# Nanobody variants against a helix-turn-helix DNA binding protein

The target is a helix-turn-helix DNA binding protein: MSESISERVAANVRAEAARAKLSQKHIAVALGLSQSSANRRWLGVTPINVDELYALADSFGVPVTTLLPDDTRARVKSA

The starting nanobody, numbered sequentially along its chain: EVQLVESGGGLVQPGRSLTLSCAASGFTVSDSQMGWYRQAPGKQRELVALINDGMTLYADSVKGRFTISRDNAKNSIYLQMNSLRPEDTALYYCAKIERLDSGGSSRFKRYWGQGTQVTVSS

Computed backbone of the complex, before any changes:
């Protein structure tokens, strides 16, 4: 089974948080969520919605595209 | 009704410090996501600092120089600005950020004060 877009976004958020030396608790601050709700997004169990993704990008100081998955592999196999 | 009143802005020389204050009414600061934003002339309003549940978050450009804090007895937040630079010149806004969840849709509503001007110039 392939990883969902939402799971890939969550992985990118975790990677960016690690770069910025931020914990999951800081993600809760950025999104105005409880720790349990932030954890579900952190793990990719609950999808991060568009408004939330833009809030995270703003808090990290990066373009929102940094948090989006790279989808270039689909184009390589075109017949 | 949510009200936010900023104060403490002024004209200062580079390298000096200022403390901004934001007095809140109509809600409890300790129960809310609060922040400071700034808008320089000709630029978009940008996040400076957030505070929620005792945790803080800062824009990279101010990290290590600015500190957001909260005084629950005064229902207020503050921004301590050290080592001020000319690029910190902006109108500084206090904000309450409300998360609105409705059926799988989430939105952020921001309530703004009127702003306090900080000008850093030699």

All structures and outcomes here come from computed predictions of the interface, not from measurements.

## The CDR3 loop and position 52

The first trial, S106→K, is predicted to be damaging. In the parent, meaning the best design so far, S106 of the binder's CDR3 loop hydrogen-bonds to target N49. Lysine may be too long for that close polar contact, though the variant cannot be placed reliably on the target.

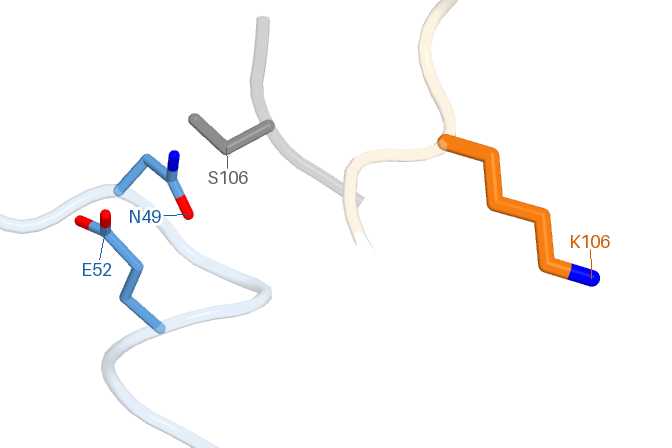
S106→K is laid onto the parent's pose, with the old side chain in gray, the new one in orange and target N49 and E52 in blue. In every panel, a dashed line is a polar contact in that particular model; some don't hold up in repeat predictions, and the text doesn't count them.

With N52→M + S106→R, computed binding goes down. The parent's N52, in CDR2, rests against target V29, while S106 supplies the bond to target N49. Both new side chains are longer, but the modelled arrangement is uncertain and neither can be blamed alone.

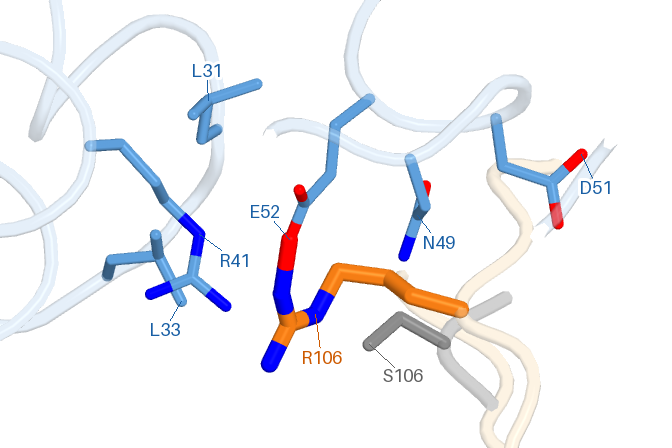
S106→R is shown with target L31, L33, R41, N49, D51 and E52.

F108→S is expected to hurt badly. This CDR3 phenylalanine lies against target L31, D51, E52 and A55. The variant has no dependable model, but a small polar serine probably leaves much of that surface uncovered.

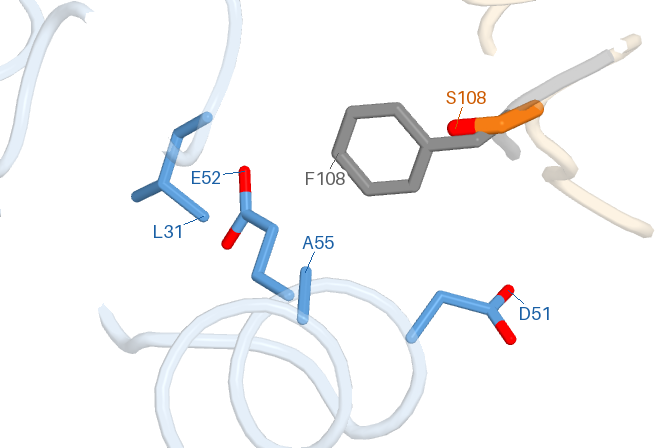
F108→S is laid onto the parent's pose beside target L31, D51, E52 and A55.

## Around target V29 and L31

N52→H is predicted to be highly advantageous, and the variant becomes the parent. Histidine keeps asparagine's contact with target V29, adds one with G32 and hydrogen-bonds to the backbone of L33. Its ring offers both a flat face and polar nitrogens, which seems to suit this spot where a target helix gives way to a loop.

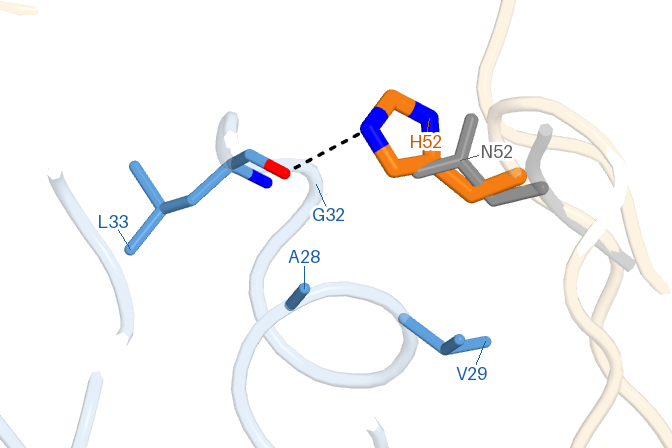
N52→H is shown with target A28, V29, G32 and L33.

Computed binding falls sharply with L57→Y + F108→I. In CDR2, L57 touches target H26, V29, A30 and S59; tyrosine leaves V29 and A30, lying against L22 and H26 and bonding to the S59 backbone. Isoleucine at binder position 108 gains a backbone hydrogen bond to target D51 but loses L31 and A55. Binder Q33 and S106 also gain bonds, so extra hydrogen bonds apparently cannot make up for the lost nonpolar packing.

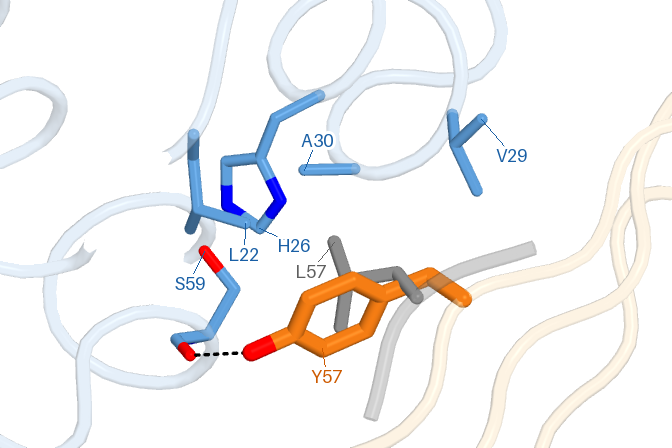
L57→Y is shown with target L22, H26, V29, A30 and S59.

M55→G is expected to help, and it is carried forward. The CDR2 methionine leans on target K25 and V29, whereas glycine only grazes V29. The binder's framework residue L47 also loses touch with target S59, so the contacts do not explain the gain.

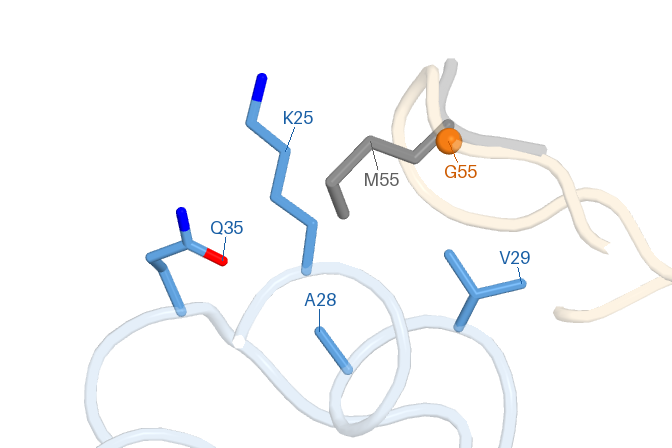
M55→G is shown with target K25, A28, V29 and Q35.

The H52→M + S106→T variant is predicted to bind more weakly. Methionine still covers target V29 and G32 but lacks histidine's bond to the L33 backbone. Threonine bonds to target N49, which this parent's S106 only brushes, and binder L50 and R99 gain some packing. The missing histidine bond is a plausible cause, although the trial does not separate the replacements.

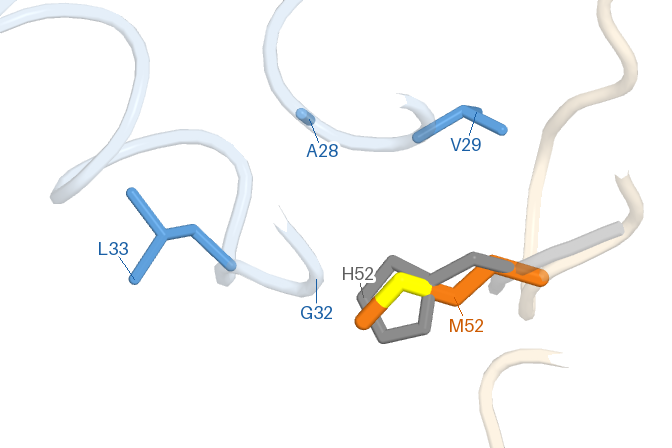
H52→M is shown with target A28, V29, G32 and L33.

With G55→E + F108→W, computed binding goes up, and both replacements join the parent. Where glycine made little contact, glutamate lies against target K25 and V29 and forms a salt bridge with K25. Tryptophan keeps the contacts with target L31, D51 and E52, reaches A55 and hydrogen-bonds to the L31 backbone, which a phenylalanine ring cannot do.

The surroundings shift too. Binder L50 meets target V29, and the backbones of binder G104 and S106 bond to target N49 and D51, respectively. Meanwhile, binder Q33 loses its bond to target A30, and binder L57 leaves target S59. This trial alone cannot divide the credit.

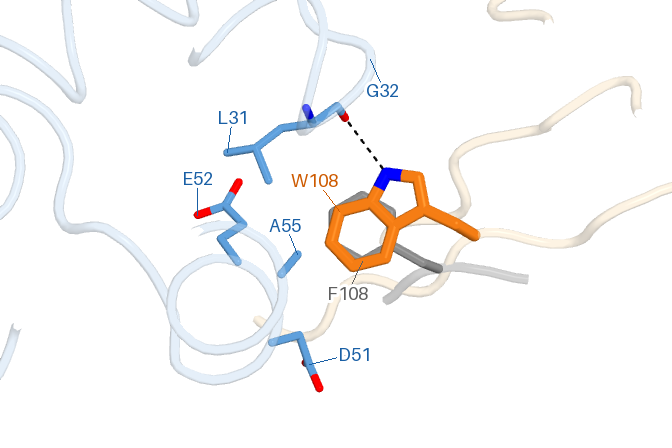
F108→W is shown with target L31, G32, D51, E52 and A55.

L57→I is predicted to be very damaging. Both isomers touch target H26, V29 and A30, and the only loss is between binder L50 and target V29, which hardly explains so large an effect. Isoleucine branches closer to the backbone and may fit less comfortably.

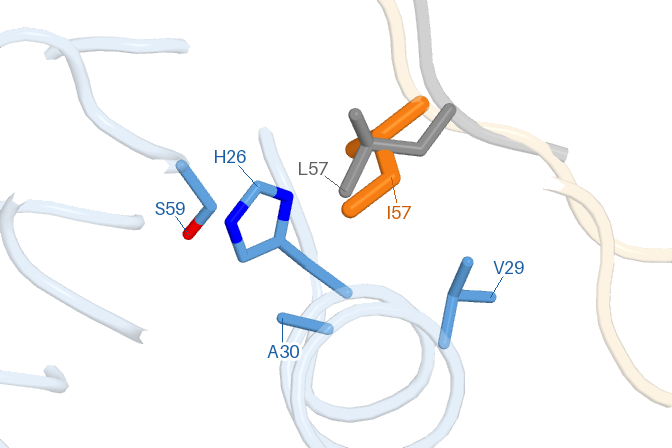
L57→I is shown with target H26, V29, A30 and S59.

## CDR3's polar contacts and the flanks of CDR2

R99→Y sends computed binding far down. In CDR3, R99 bonds to the backbone of target L31, rests on L33 and forms a salt bridge with E52, despite the like charge of target R41 nearby. Tyrosine cannot make that salt bridge, which may matter, though its own placement is unresolved.

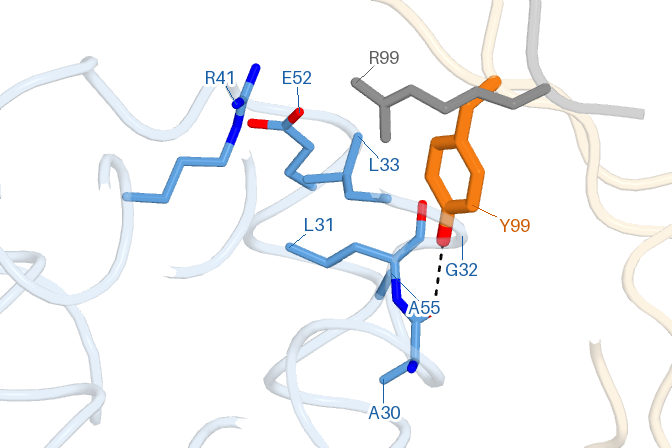
R99→Y is shown with target residues including L31, L33, R41 and E52.

G104→L + S106→I is expected to hurt greatly. The parent's G104 backbone bonds to target N49, while S106 bonds to N49 and, through its backbone, to target D51. No trustworthy complex emerges, but losing both a flexible glycine and a hydroxyl could unsettle this stretch of CDR3.

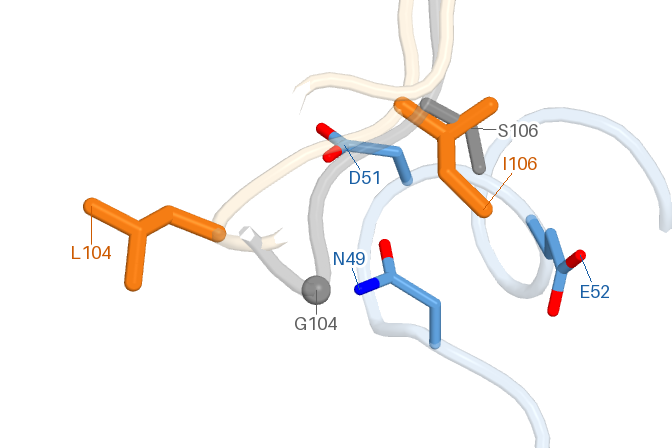
G104→L + S106→I is shown with target N49, D51 and E52.

For I51→P + L57→F, the prediction is much weaker binding. Binder I51 only skims target V29, whereas L57 sits against target H26, V29 and A30. Proline might distort the CDR2 backbone, or phenylalanine might crowd the target helix; the model is too uncertain to say.

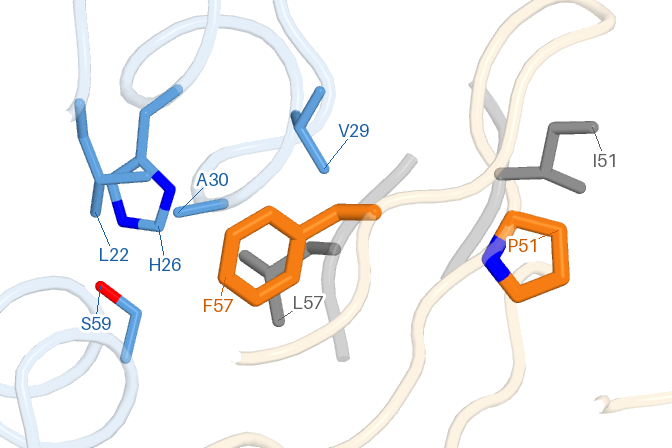
I51→P + L57→F is shown with target L22, H26, V29, A30 and S59.

L50→H + I51→L is predicted to be severely damaging. Of these CDR2 residues, L50 makes the more substantial contact with target V29. A polar histidine may be a poor partner for that valine, but the replacements are not tested separately and their new contacts are unclear.

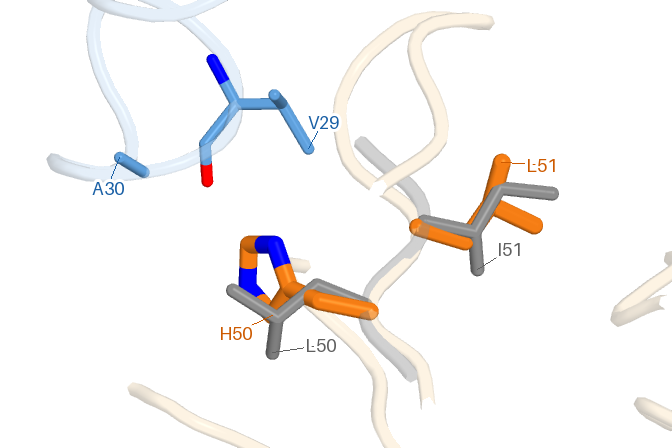
L50→H + I51→L is laid onto the parent's pose beside target V29 and A30.

## Facing target L31, N49 and E52

S106→T is predicted to be tolerated, with no clear gain, so the parent keeps serine. Threonine makes the same hydrogen bond to target N49 and the same backbone bond to D51. Its extra methyl group seems to matter little.

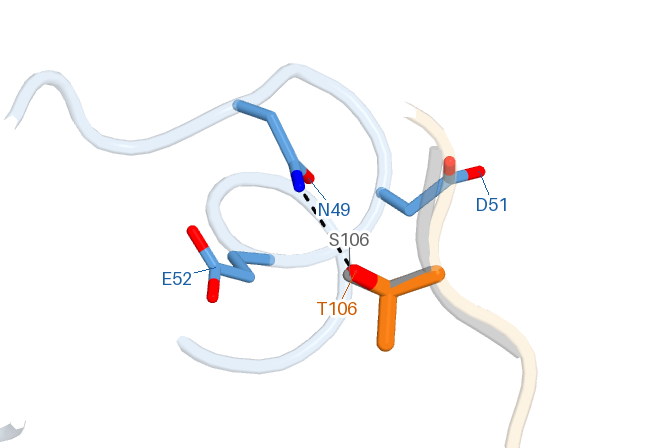
S106→T is shown with target N49, D51 and E52.

Computed binding drops steeply with R99→M + W108→V. Both original side chains bond to the backbone of target L31, and neither newcomer's side chain can do the same. Methionine also lacks the charge to pair with target E52, and valine is far smaller than tryptophan. With no reliable structure, any of these losses could contribute.

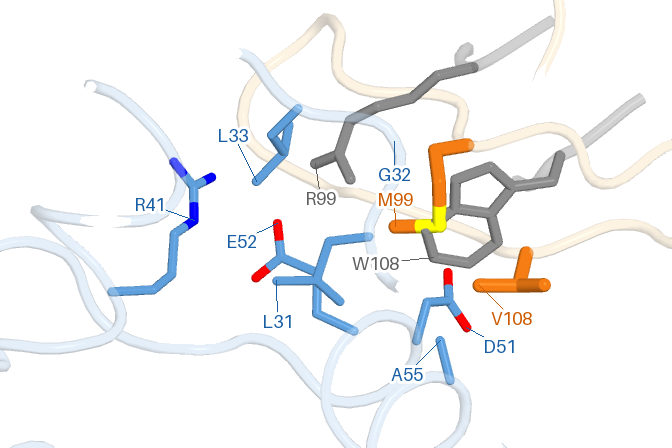
R99→M + W108→V is shown with target residues including L31, L33, D51, E52 and A55.

L57→W + R99→A is expected to hurt a great deal. Tryptophan may be too bulky for leucine's place against target H26, V29 and A30, while alanine cannot reproduce arginine's bonds to target L31 and E52. How this variant would sit remains in doubt.

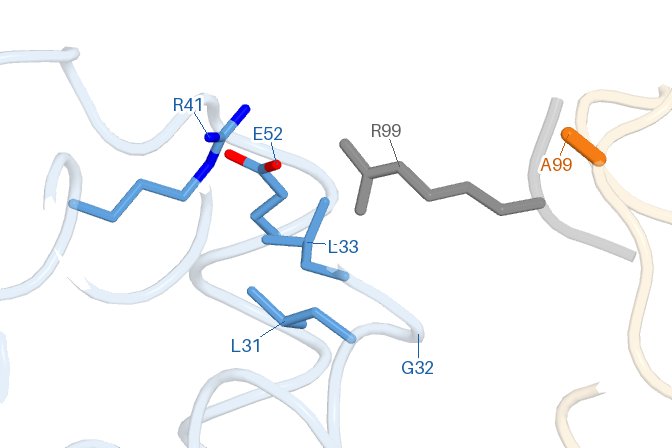
R99→A is laid onto the parent's pose beside target L31, G32, L33, R41 and E52.

The W108→F variant is predicted to bind more weakly. Phenylalanine still covers target L31, D51, E52 and A55, but the bond to the L31 backbone disappears, as do the backbone bonds from binder G104 and S106. Binder Q33 and L57 regain their contacts with target A30 and S59, apparently too little to compensate. Because binder E55 stays in place, this trial isolates a predicted benefit of tryptophan.

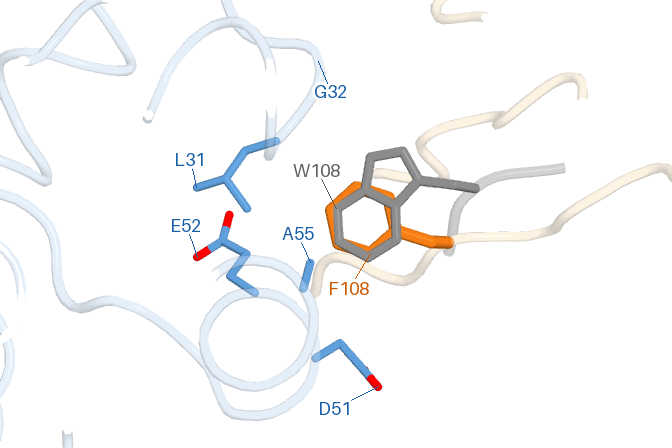
W108→F is shown with target L31, G32, D51, E52 and A55.

S105→G + S106→T leaves computed binding about the same, and the parent is retained. Binder position 105 has only glancing contact with target N49 and D51 either way, and threonine preserves the bonds of S106. The bond from binder G104 to target N49 is lost, suggesting that it is dispensable here.

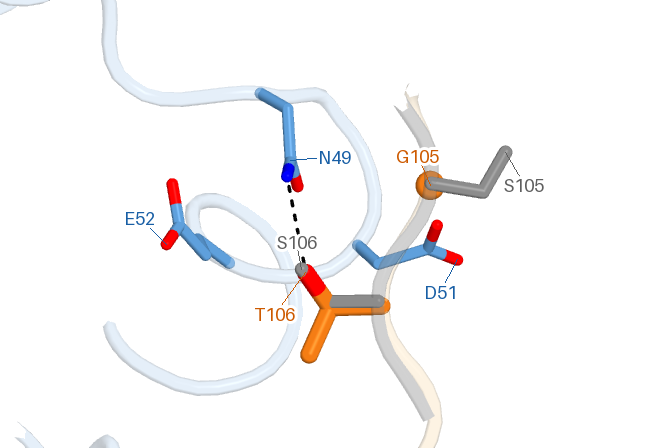
S105→G + S106→T is shown with target N49, D51 and E52.

R99→S is predicted to be highly damaging. Serine is uncharged and probably too short to reach arginine's partners, target L31, L33 and E52. The variant's geometry is uncertain, but since bulky tyrosine also fares badly, size alone seems unable to replace arginine's chemistry.

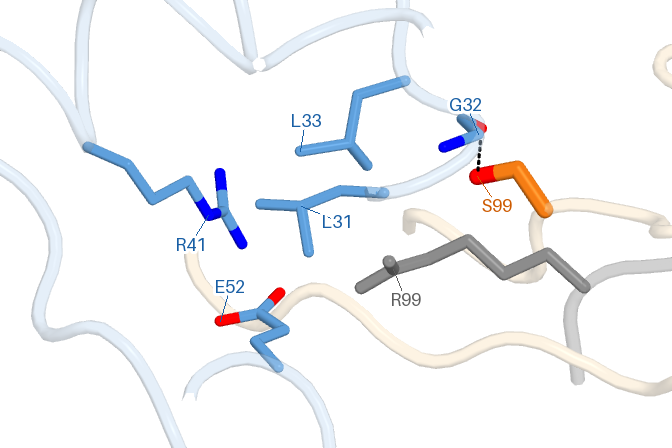
R99→S is shown with target L31, G32, L33, R41 and E52.

## The whole interface

The best design overall carries N52→H + M55→E + F108→W and is predicted to bind far more tightly than the start, with a confidently modelled interface.

Its sequence is: EVQLVESGGGLVQPGRSLTLSCAASGFTVSDSQMGWYRQAPGKQRELVALIHDGETLYADSVKGRFTISRDNAKNSIYLQMNSLRPEDTALYYCAKIERLDSGGSSRWKRYWGQGTQVTVSS

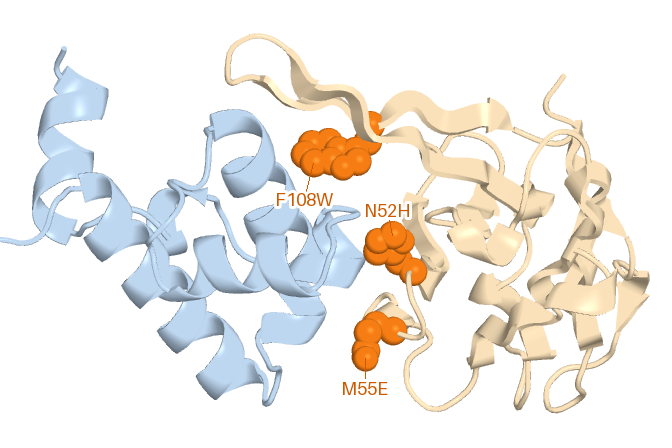
The whole final complex is shown with the target in pale blue, the binder in pale orange and the side chains that differ from the start as orange spheres.

In CDR3, the predictions favor arginine at 99, paired with target E52, and tryptophan at 108, spread over target L31, D51, E52 and A55. Both also hydrogen-bond to the target's L31 backbone. Position 106 suits a small hydroxyl side chain, serine or threonine, facing target N49.

In CDR2, they favor histidine at 52, which combines packing with a bond to the target's L33 backbone, and leucines at 50 and 57 against target V29. The backbone of that valine also bonds to Q33 in the binder's CDR1, a position no trial varies. Glutamate at 55 pairs with target K25, although its separate contribution is unknown.

The predictions argue against replacing binder R99, shrinking the aromatic side chain at 108, putting a long, positively charged residue at 106, or reshaping L57, even to its isomer isoleucine.